Target, DUF4326 domain-containing protein from Alphaproteobacteria: MGEPIRMQRKRTPGWKMPPNTVSVTRPGKWGNPLRVGMWKDFTAADAVRQYQAWLDRDPAVRSYENCFGKPPSCEEIRAELGGKNLACWCALDQPCHADVLLELANRPSAPEPQHNGERR

Starting antibody Fv, numbered sequentially along each chain: VH: QVQLPESGPRLVKPSETLSLTCSVSGESISIHYYSWTWIRQHPGKGLEWIGNIYYNGDPNYSPSLKTRLTISIDTSKNQFYLRLNSATAADTAVYYCARKTTYFDDDSGLLTKMDVWGQGTTVTVSS VL: DIVMTQSPLSLPVTPGEPASISCRSSQSLELFLGVNFLDWYLQKPGQSPQLLIYLASKRASGVPDRFSGSGSGTYFTLKISRVEAEDVGVYYCMQSLENPYTFGQGTKVEIK

Predicted complex (target, then binder):
Amino acid sequence: MGEPIRMQRKRTPGWKMPPNTVSVTRPGKWGNPLRVGMWKDFTAADAVRQYQAWLDRDPAVRSYENCFGKPPSCEEIRAELGGKNLACWCALDQPCHADVLLELANRPSAPEPQHNGERR
Amino acid sequence: QVQLPESGPRLVKPSETLSLTCSVSGESISIHYYSWTWIRQHPGKGLEWIGNIYYNGDPNYSPSLKTRLTISIDTSKNQFYLRLNSATAADTAVYYCARKTTYFDDDSGLLTKMDVWGQGTTVTVSS
Amino acid sequence: DIVMTQSPLSLPVTPGEPASISCRSSQSLELFLGVNFLDWYLQKPGQSPQLLIYLASKRASGVPDRFSGSGSGTYFTLKISRVEAEDVGVYYCMQSLENPYTFGQGTKVEIK
């Protein structure tokens, strides 16, 4: 099948979550605790950058764990989100933490080339 | 209704390992917005944070205790644990476990509080 | 580590009178707009600590209206509008912005 994609959840009547899709909205485990407007002039792009820093456990934002909780580990992200589409309310032309999760969940492993039954 | 009883030996000899269990009842230890905390209080003194652990087994330790300290979790038993190696008389204290909630709701905003505590257990380290 | 300094350390009170306890941190506890990671606890005699106030000003569930918290940045105040006999014990402020979490030295409130 095609590569997993980021999708926009819709509020229109009749819209349904597609198969093989996980919602990454608040307040769920995969939501971004960093919100637009949390600081003065704090944009969606800022929220995504800070989300990345929180996931990376960047020392500059170590207090985020105490304030927003422990970020999901890379192992959790790959195990639970790998190969799945990720849905959020964000418009597809706007920055969204779903893009960070999508990349981390599906990043190829450099030491072990493939697991799809083809080696070498 | 949620309770966090602490248990373990009350007397520990110097150089031995101090080991405590916190048993969580009335809720699941696996809920992702909880962290599970050890706090101690030396005789006649104030409170000292020891460390915590998340549902996924990832701990944080007080720098002053880090080299001797292990905190672990067993979600199948709904318990988390404190292990402090090479005990000394300075480790004599009442030990508390506590639950911290960190949750961000669109309607109510940020909720971060440590509002559920165990009753405490006294550990004495002496010959 | 963030140092938390309480004042006063001992506070004798008469029931019905107001009481005020201050807490100062060695660095700002404000992470983002108006949100300060400062909690207040009461430890009644022979009991474990109980949460009174979180995020500087929010009352925990079941805490009477006579307790209020205020402040921001590095200076915070817990007020009891009318002290009752059941309010005796040791009050602690705690910061949870950075590891390790740190407590003030405690303020012992007692009936004089």

All structures and binding outcomes here are predictions from modelled interfaces, not measurements.

## Round 1

Heavy-chain P59T+M114I was combined with light-chain L33E. Only L33, in CDR-L1, had steady contacts, lying against target W39 and sharing a backbone hydrogen bond with M38. Predicted engagement of the target persisted essentially unchanged, and the starting design remained the working design. E33 lost both contacts, while the T59 backbone bonded to target R57, possibly in compensation.

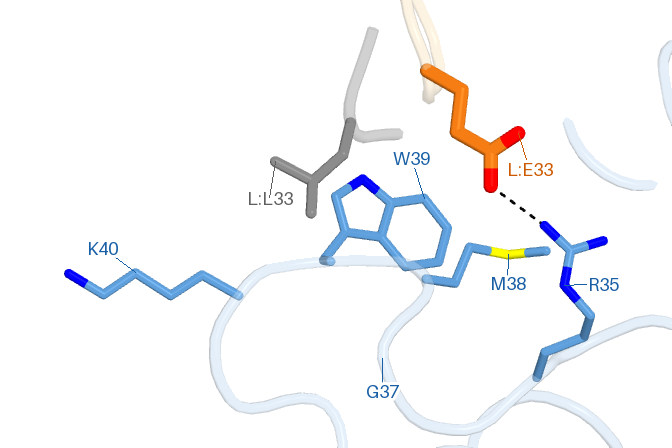
Light-chain L33E near target M38 and W39, with the old side chain gray, the new one orange and target residues blue. The close-ups each come from a single predicted structure, whose polar contacts are dashed; the text goes by what most predictions agree on, which may be fewer bonds.

## Round 2

Heavy-chain D58I was paired with light-chain L31W. D58 had formed salt bridges with target R57 and K70, and L31 had touched target W39, Y64 and C67. The pair severely hurt predicted binding and was dropped. No reliable pose emerged, so lost charge pairing and crowding by tryptophan were only possible explanations.

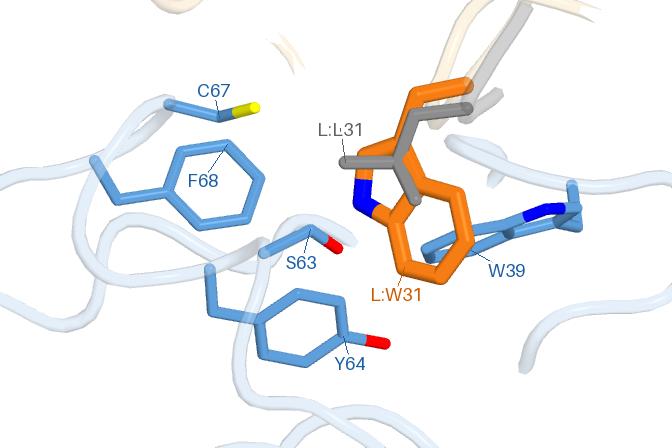
Light-chain L31W laid onto the earlier pose, beside target W39, Y64 and C67.

## Round 3

Heavy-chain Y54F and light-chain F37Y altered aromatics that had rested on target K70 and C67, respectively. They greatly weakened predicted affinity and were not kept. The pose shifted, with F54 moving to target F68 and G69 and Y37 hydrogen-bonding to target S63. Heavy-chain links to target E76 and R57 broke, which probably outweighed the new contacts.

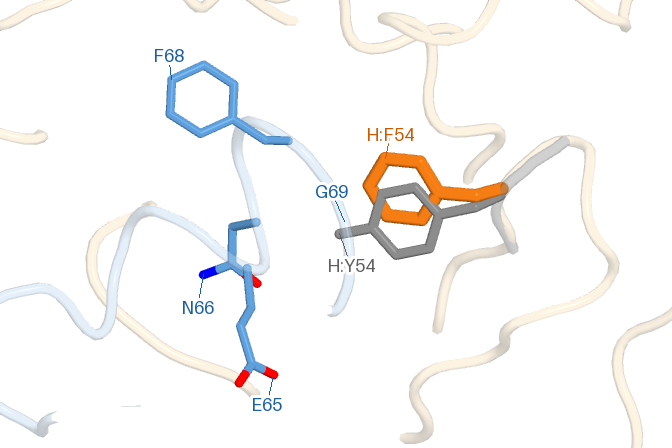
Heavy-chain Y54F near target F68 and G69, with the old binder laid onto the new pose.

## Round 4

The substitutions were heavy-chain N56A+F104Y+T112Y. F104, in CDR-H3, had contacted target R26, P33, R35 and M38, whereas N56 and T112 had only grazed the target. Predicted affinity went down, and the set was discarded. Y104 retained only the arginines. Y112 bonded to the target N66 backbone, but heavy-chain K100 and light-chain Y101 lost their bonds to that residue, suggesting that the larger ring displaced them.

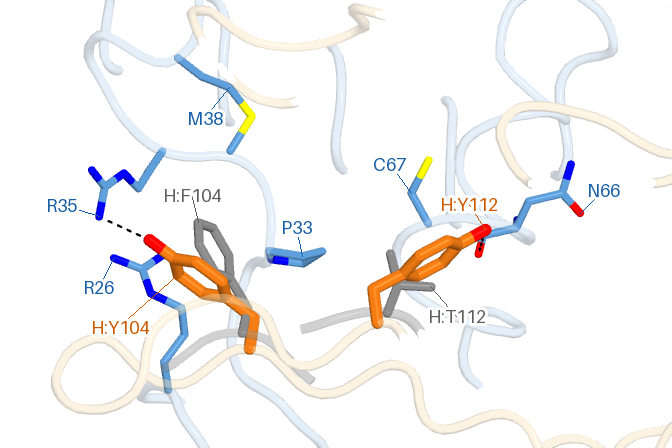
Heavy-chain F104Y+T112Y with target R26, R35, N66 and C67.

## Round 5

Light-chain F32S+S96A replaced a ring lying against target M38, W39 and F68 and a serine at the edge of target N66. With these changes, affinity was expected to hold about steady, and the working design stood. S32 still reached M38 and W39, and A96 remained marginal. The ring's contact with F68 thus appeared dispensable in this setting.

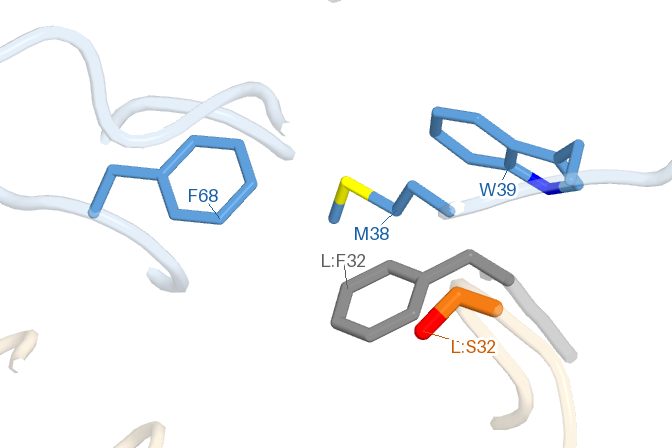
Light-chain F32S beside target M38, W39 and F68.

## Round 6

Heavy-chain H32S+D106S was combined with light-chain L31D. H32 had touched target K29, D106 had paired with target R26 and R35, and L31 had occupied the hydrophobic patch around target W39. Modelled binding deteriorated sharply, and none was retained. The pose moved, both serines made only glancing contact, and D31 hydrogen-bonded to target S63. Losing the salt bridges and the leucine's nonpolar packing could each have contributed.

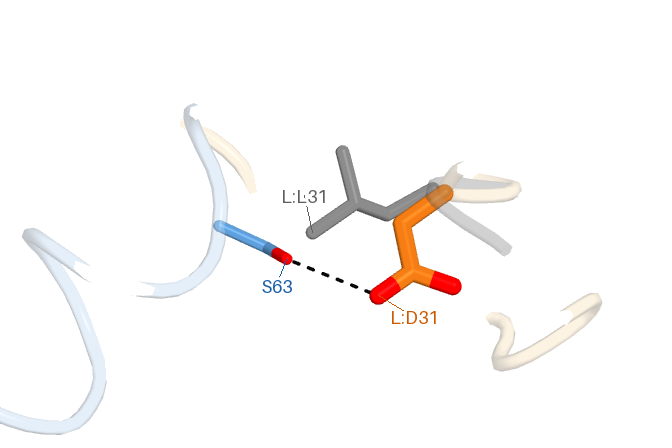
Light-chain L31D near target S63, with the old binder laid onto the new pose.

## Round 7

Heavy-chain P59T+D107E accompanied light-chain F32Y. Of the original residues, only F32 had steady contacts, with target M38, W39 and F68. Predicted engagement intensified, and this variant became the working design. Y32 kept the same partners, while T59 and E107 made no lasting contact, so the contacts did not explain the gain.

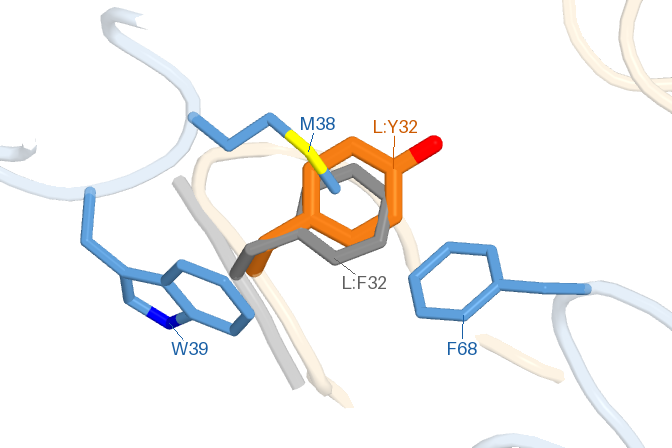
Light-chain F32Y against target M38, W39 and F68.

## Round 8

Heavy-chain H32F+T102S changed a CDR-H1 residue touching target K29 and a CDR-H3 residue touching target F68 and G69. The pair helped predicted binding and was carried forward. F32 covered target G28 as well as K29, and S102 hydrogen-bonded to the target N66 backbone. Broader ring packing and a less hindered hydroxyl were both plausible causes.

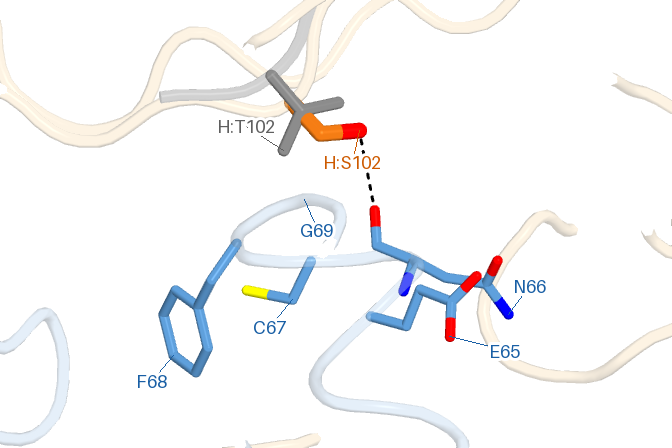
Heavy-chain T102S near target N66, F68 and G69.

## Round 9

Heavy-chain M114I was joined by light-chain L33I+F37V. M114 had no steady contact, L33 by now only brushed target M38, and F37 lay against target C67. The set improved predicted affinity and entered the working design. I33 restored the backbone bond to M38 and packed against M38 and W39, while V37 kept C67 and I114 stayed out of contact. The β-branched isoleucine may have steadied CDR-L1, although its effect was not isolated.

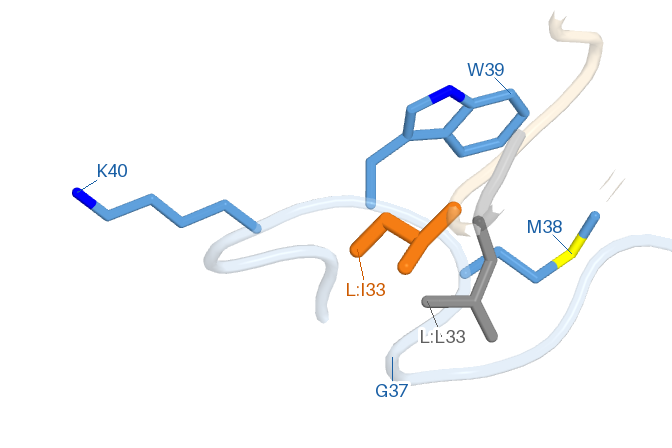
Light-chain L33I beside target M38 and W39.

## Round 10

Heavy-chain Y54L+S102R was combined with light-chain Y101S. Y54 had hydrogen-bonded to target E65 and touched K70, while S102 and Y101 had both bonded to target N66. Predicted affinity went down steeply, and the variant was set aside. L54 and S101 lost steady contact, and R102 bonded instead to the target F68 backbone. Removing three hydrogen bonds from adjacent helical residues of the target was the likely cost.

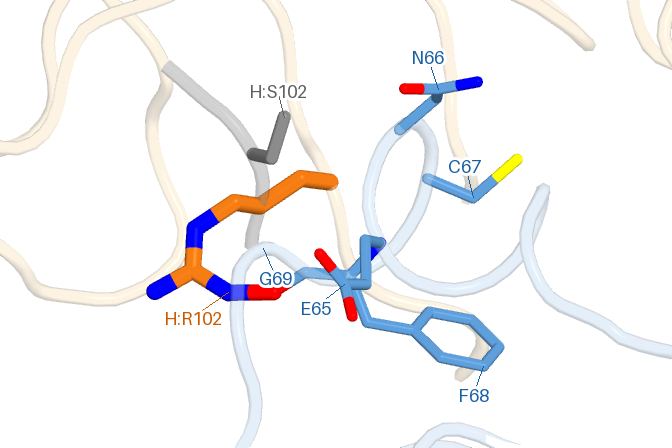
Heavy-chain S102R near target N66, C67 and F68.

## Round 11

Heavy-chain S102T and light-chain I33L restored two starting residues. S102 had bonded to target N66 and touched C67, and I33 had packed against target M38 and W39. With both reversions, affinity was expected to fall, so neither was adopted. T102 kept C67 but lost the hydrogen bond, and L33 kept only its backbone bond to M38. Small differences in side-chain shape apparently mattered at one or both sites.

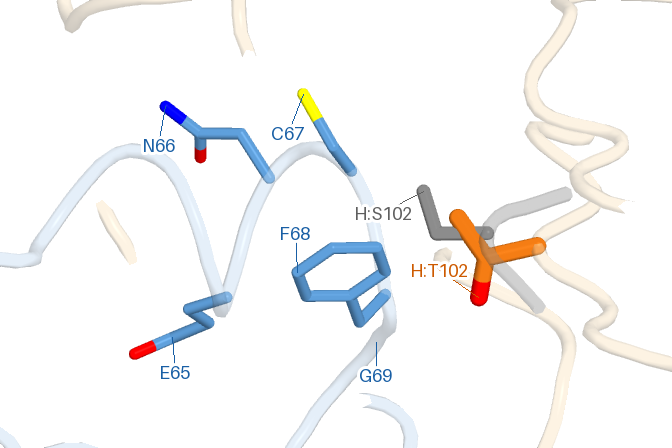
Heavy-chain S102T beside target N66 and C67.

## Round 12

Heavy-chain F104W was tested with light-chain L31Y+I33T. F104 had rested on target R26 and R35, L31 on target S63, C67 and F68, and I33 on target M38 and W39. Computed binding deteriorated greatly, and the working design was unchanged. Y31 added contacts, including a bond to the target Y64 backbone, but T33 lost nearly all of its own and W104 exchanged target R26 for P33. Weaker anchoring at M38 or poorly accommodated larger rings may have been responsible.

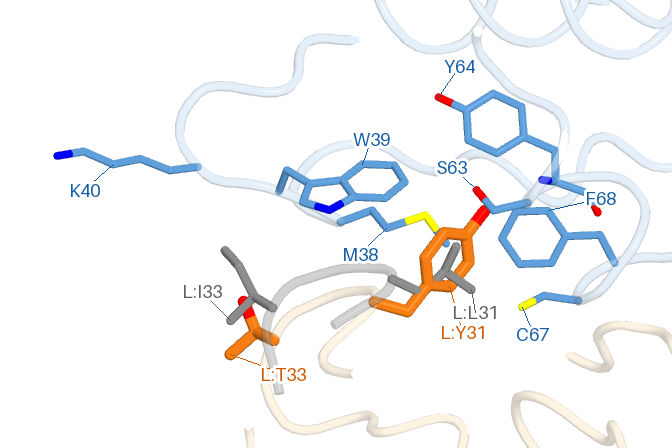
Light-chain L31Y+I33T with target M38, W39, Y64 and C67.

## Round 13

Heavy-chain S102T was combined with light-chain Y32F+I33L. S102 had bonded to target N66, and I33 to the target M38 backbone. Y32, besides its packing, now hydrogen-bonded to target R35. Predicted engagement waned markedly, and the set was dropped. All three bonds disappeared, and F32 touched target L34 in place of F68. This variant differed from that of round 11 only by Y32F and fared worse, suggesting that the hydroxyl was useful in this background.

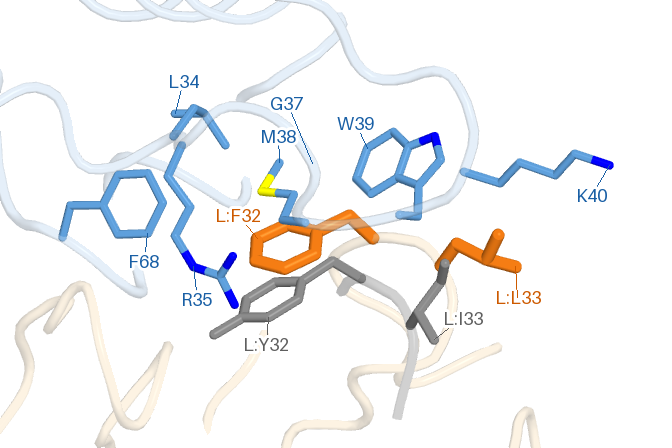
Light-chain Y32F+I33L near target R35, M38, W39 and F68.

## Round 14

Heavy-chain D106E+L111I accompanied light-chain L97F. D106 had paired with target R26, L111 had skimmed target C67, and L97 had touched target S63 and bonded through its backbone to N66. The combination hurt predicted binding and was not kept. E106 reached both R26 and R35, the other two sites kept their contacts, and heavy-chain Y103 lost its bond to target G28. These changes did not clearly explain the decline.

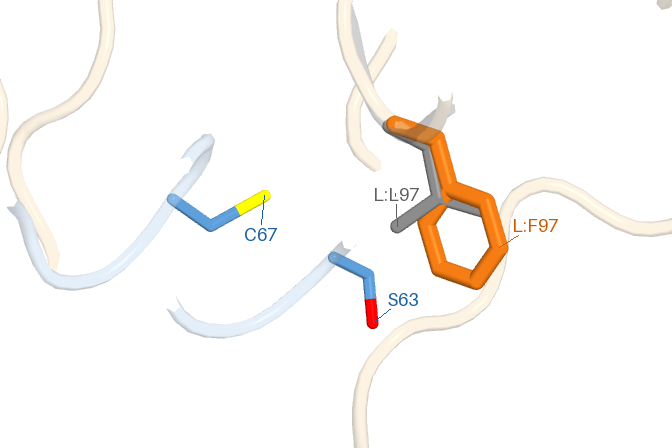
Light-chain L97F near target S63 and C67.

## Round 15

Heavy-chain Y55F and light-chain N99I replaced residues that had hydrogen-bonded to target E76 and N66, respectively. They weakened predicted affinity and were discarded. F55 scarcely reached E76, and I99 lay against N66 without bonding. Nonpolar side chains of similar size probably could not replace the polar groups.

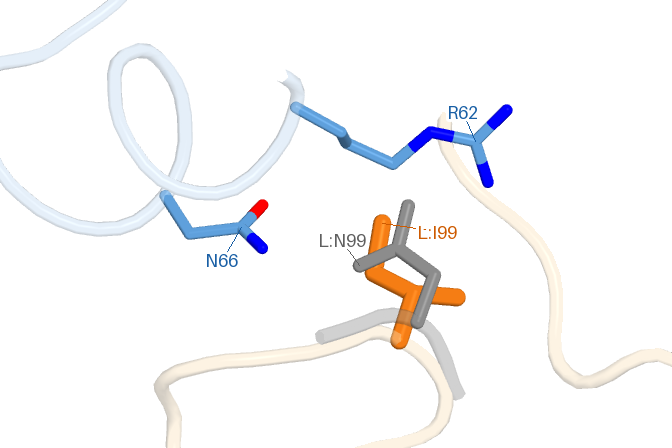
Light-chain N99I beside target R62 and N66.

## Round 16

Heavy-chain K100Y+L110F altered two CDR-H3 residues, the first bonded to the target N66 backbone and the second resting on target F68. Predicted affinity went down substantially, leaving the working design in place. F110 added target C67, but Y100 lost the bond and heavy-chain Y54 separated from target E65. The rings may have crowded the target helix, and tyrosine lacked the flexible amine suited to a backbone carbonyl.

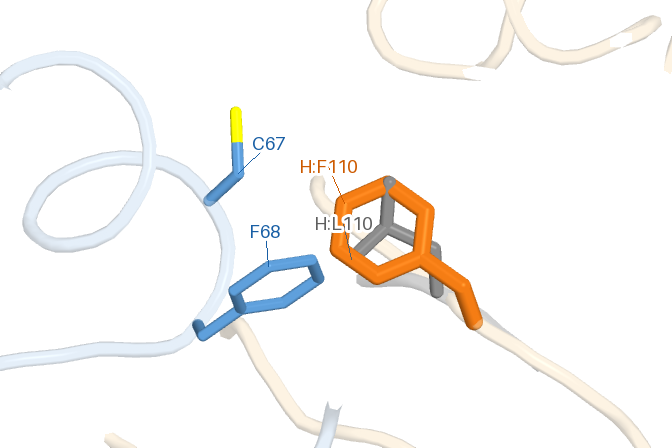
Heavy-chain L110F against target C67 and F68.

## Round 17

The substitutions were heavy-chain F32L+T59I+L110Y. F32 had covered target G28 and K29, T59 had grazed target R57, and L110 had touched target F68. With all three, affinity was expected to fall sharply, and they were not adopted. No dependable pose was obtained. As in round 16, a ring at position 110 might have been too bulky, but the cause was unresolved.

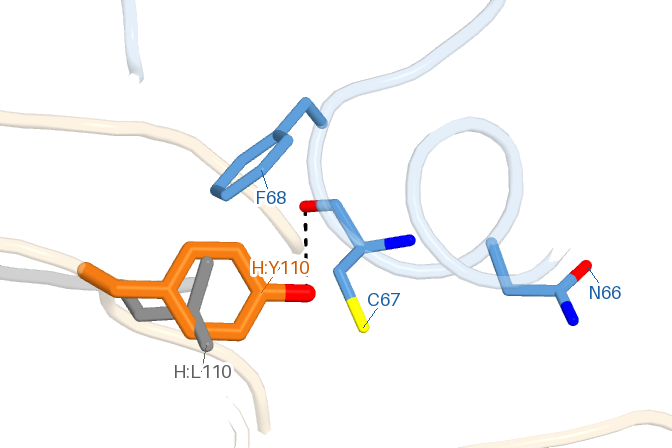
Heavy-chain L110Y near target N66, C67 and F68.

## Final design and target preferences

The best design came from round 9 and carried heavy-chain H32F+P59T+T102S+D107E+M114I and light-chain F32Y+L33I+F37V. Its interface was confidently modelled, and its predicted binding was far better than at the start.

Final sequence: VH: QVQLPESGPRLVKPSETLSLTCSVSGESISIFYYSWTWIRQHPGKGLEWIGNIYYNGDTNYSPSLKTRLTISIDTSKNQFYLRLNSATAADTAVYYCARKTSYFDDESGLLTKIDVWGQGTTVTVSS VL: DIVMTQSPLSLPVTPGEPASISCRSSQSLELYIGVNVLDWYLQKPGQSPQLLIYLASKRASGVPDRFSGSGSGTYFTLKISRVEAEDVGVYYCMQSLENPYTFGQGTKVEIK

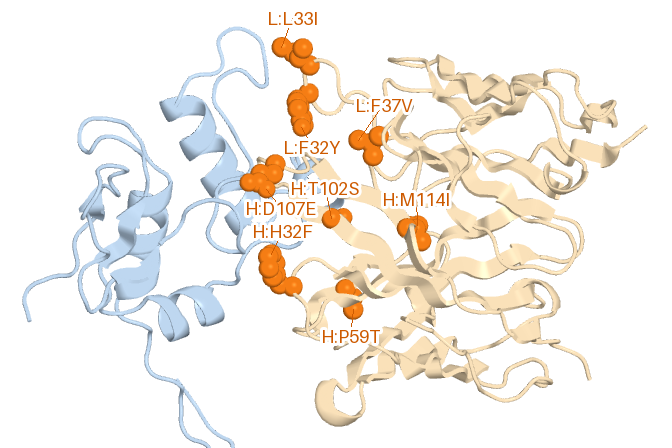
The final complex, with the target pale blue, the binder pale orange and side chains differing from the start as orange spheres.

Because substitutions were made in groups, preferences at single positions remained inferences. The predictions favored hydrogen-bonding side chains around target N66, namely heavy-chain K100, S102 and T112 and light-chain N99 and Y101. Around target M38, W39, C67 and F68, they favored aliphatic residues at light-chain 31, 33 and 37 and heavy-chain 110, with tyrosine at light-chain 32 reaching target R35.

The target's charged residues were best met by heavy-chain Y54 and Y55 at E65 and E76, D58 and D106 at R57 and R26, and phenylalanines at heavy-chain 32 and 104 along the lysine and arginine side chains. The predictions argued against removing these polar partners and against larger rings at light-chain 31 or heavy-chain 104, 110 and 112, even where the added bulk made new contacts.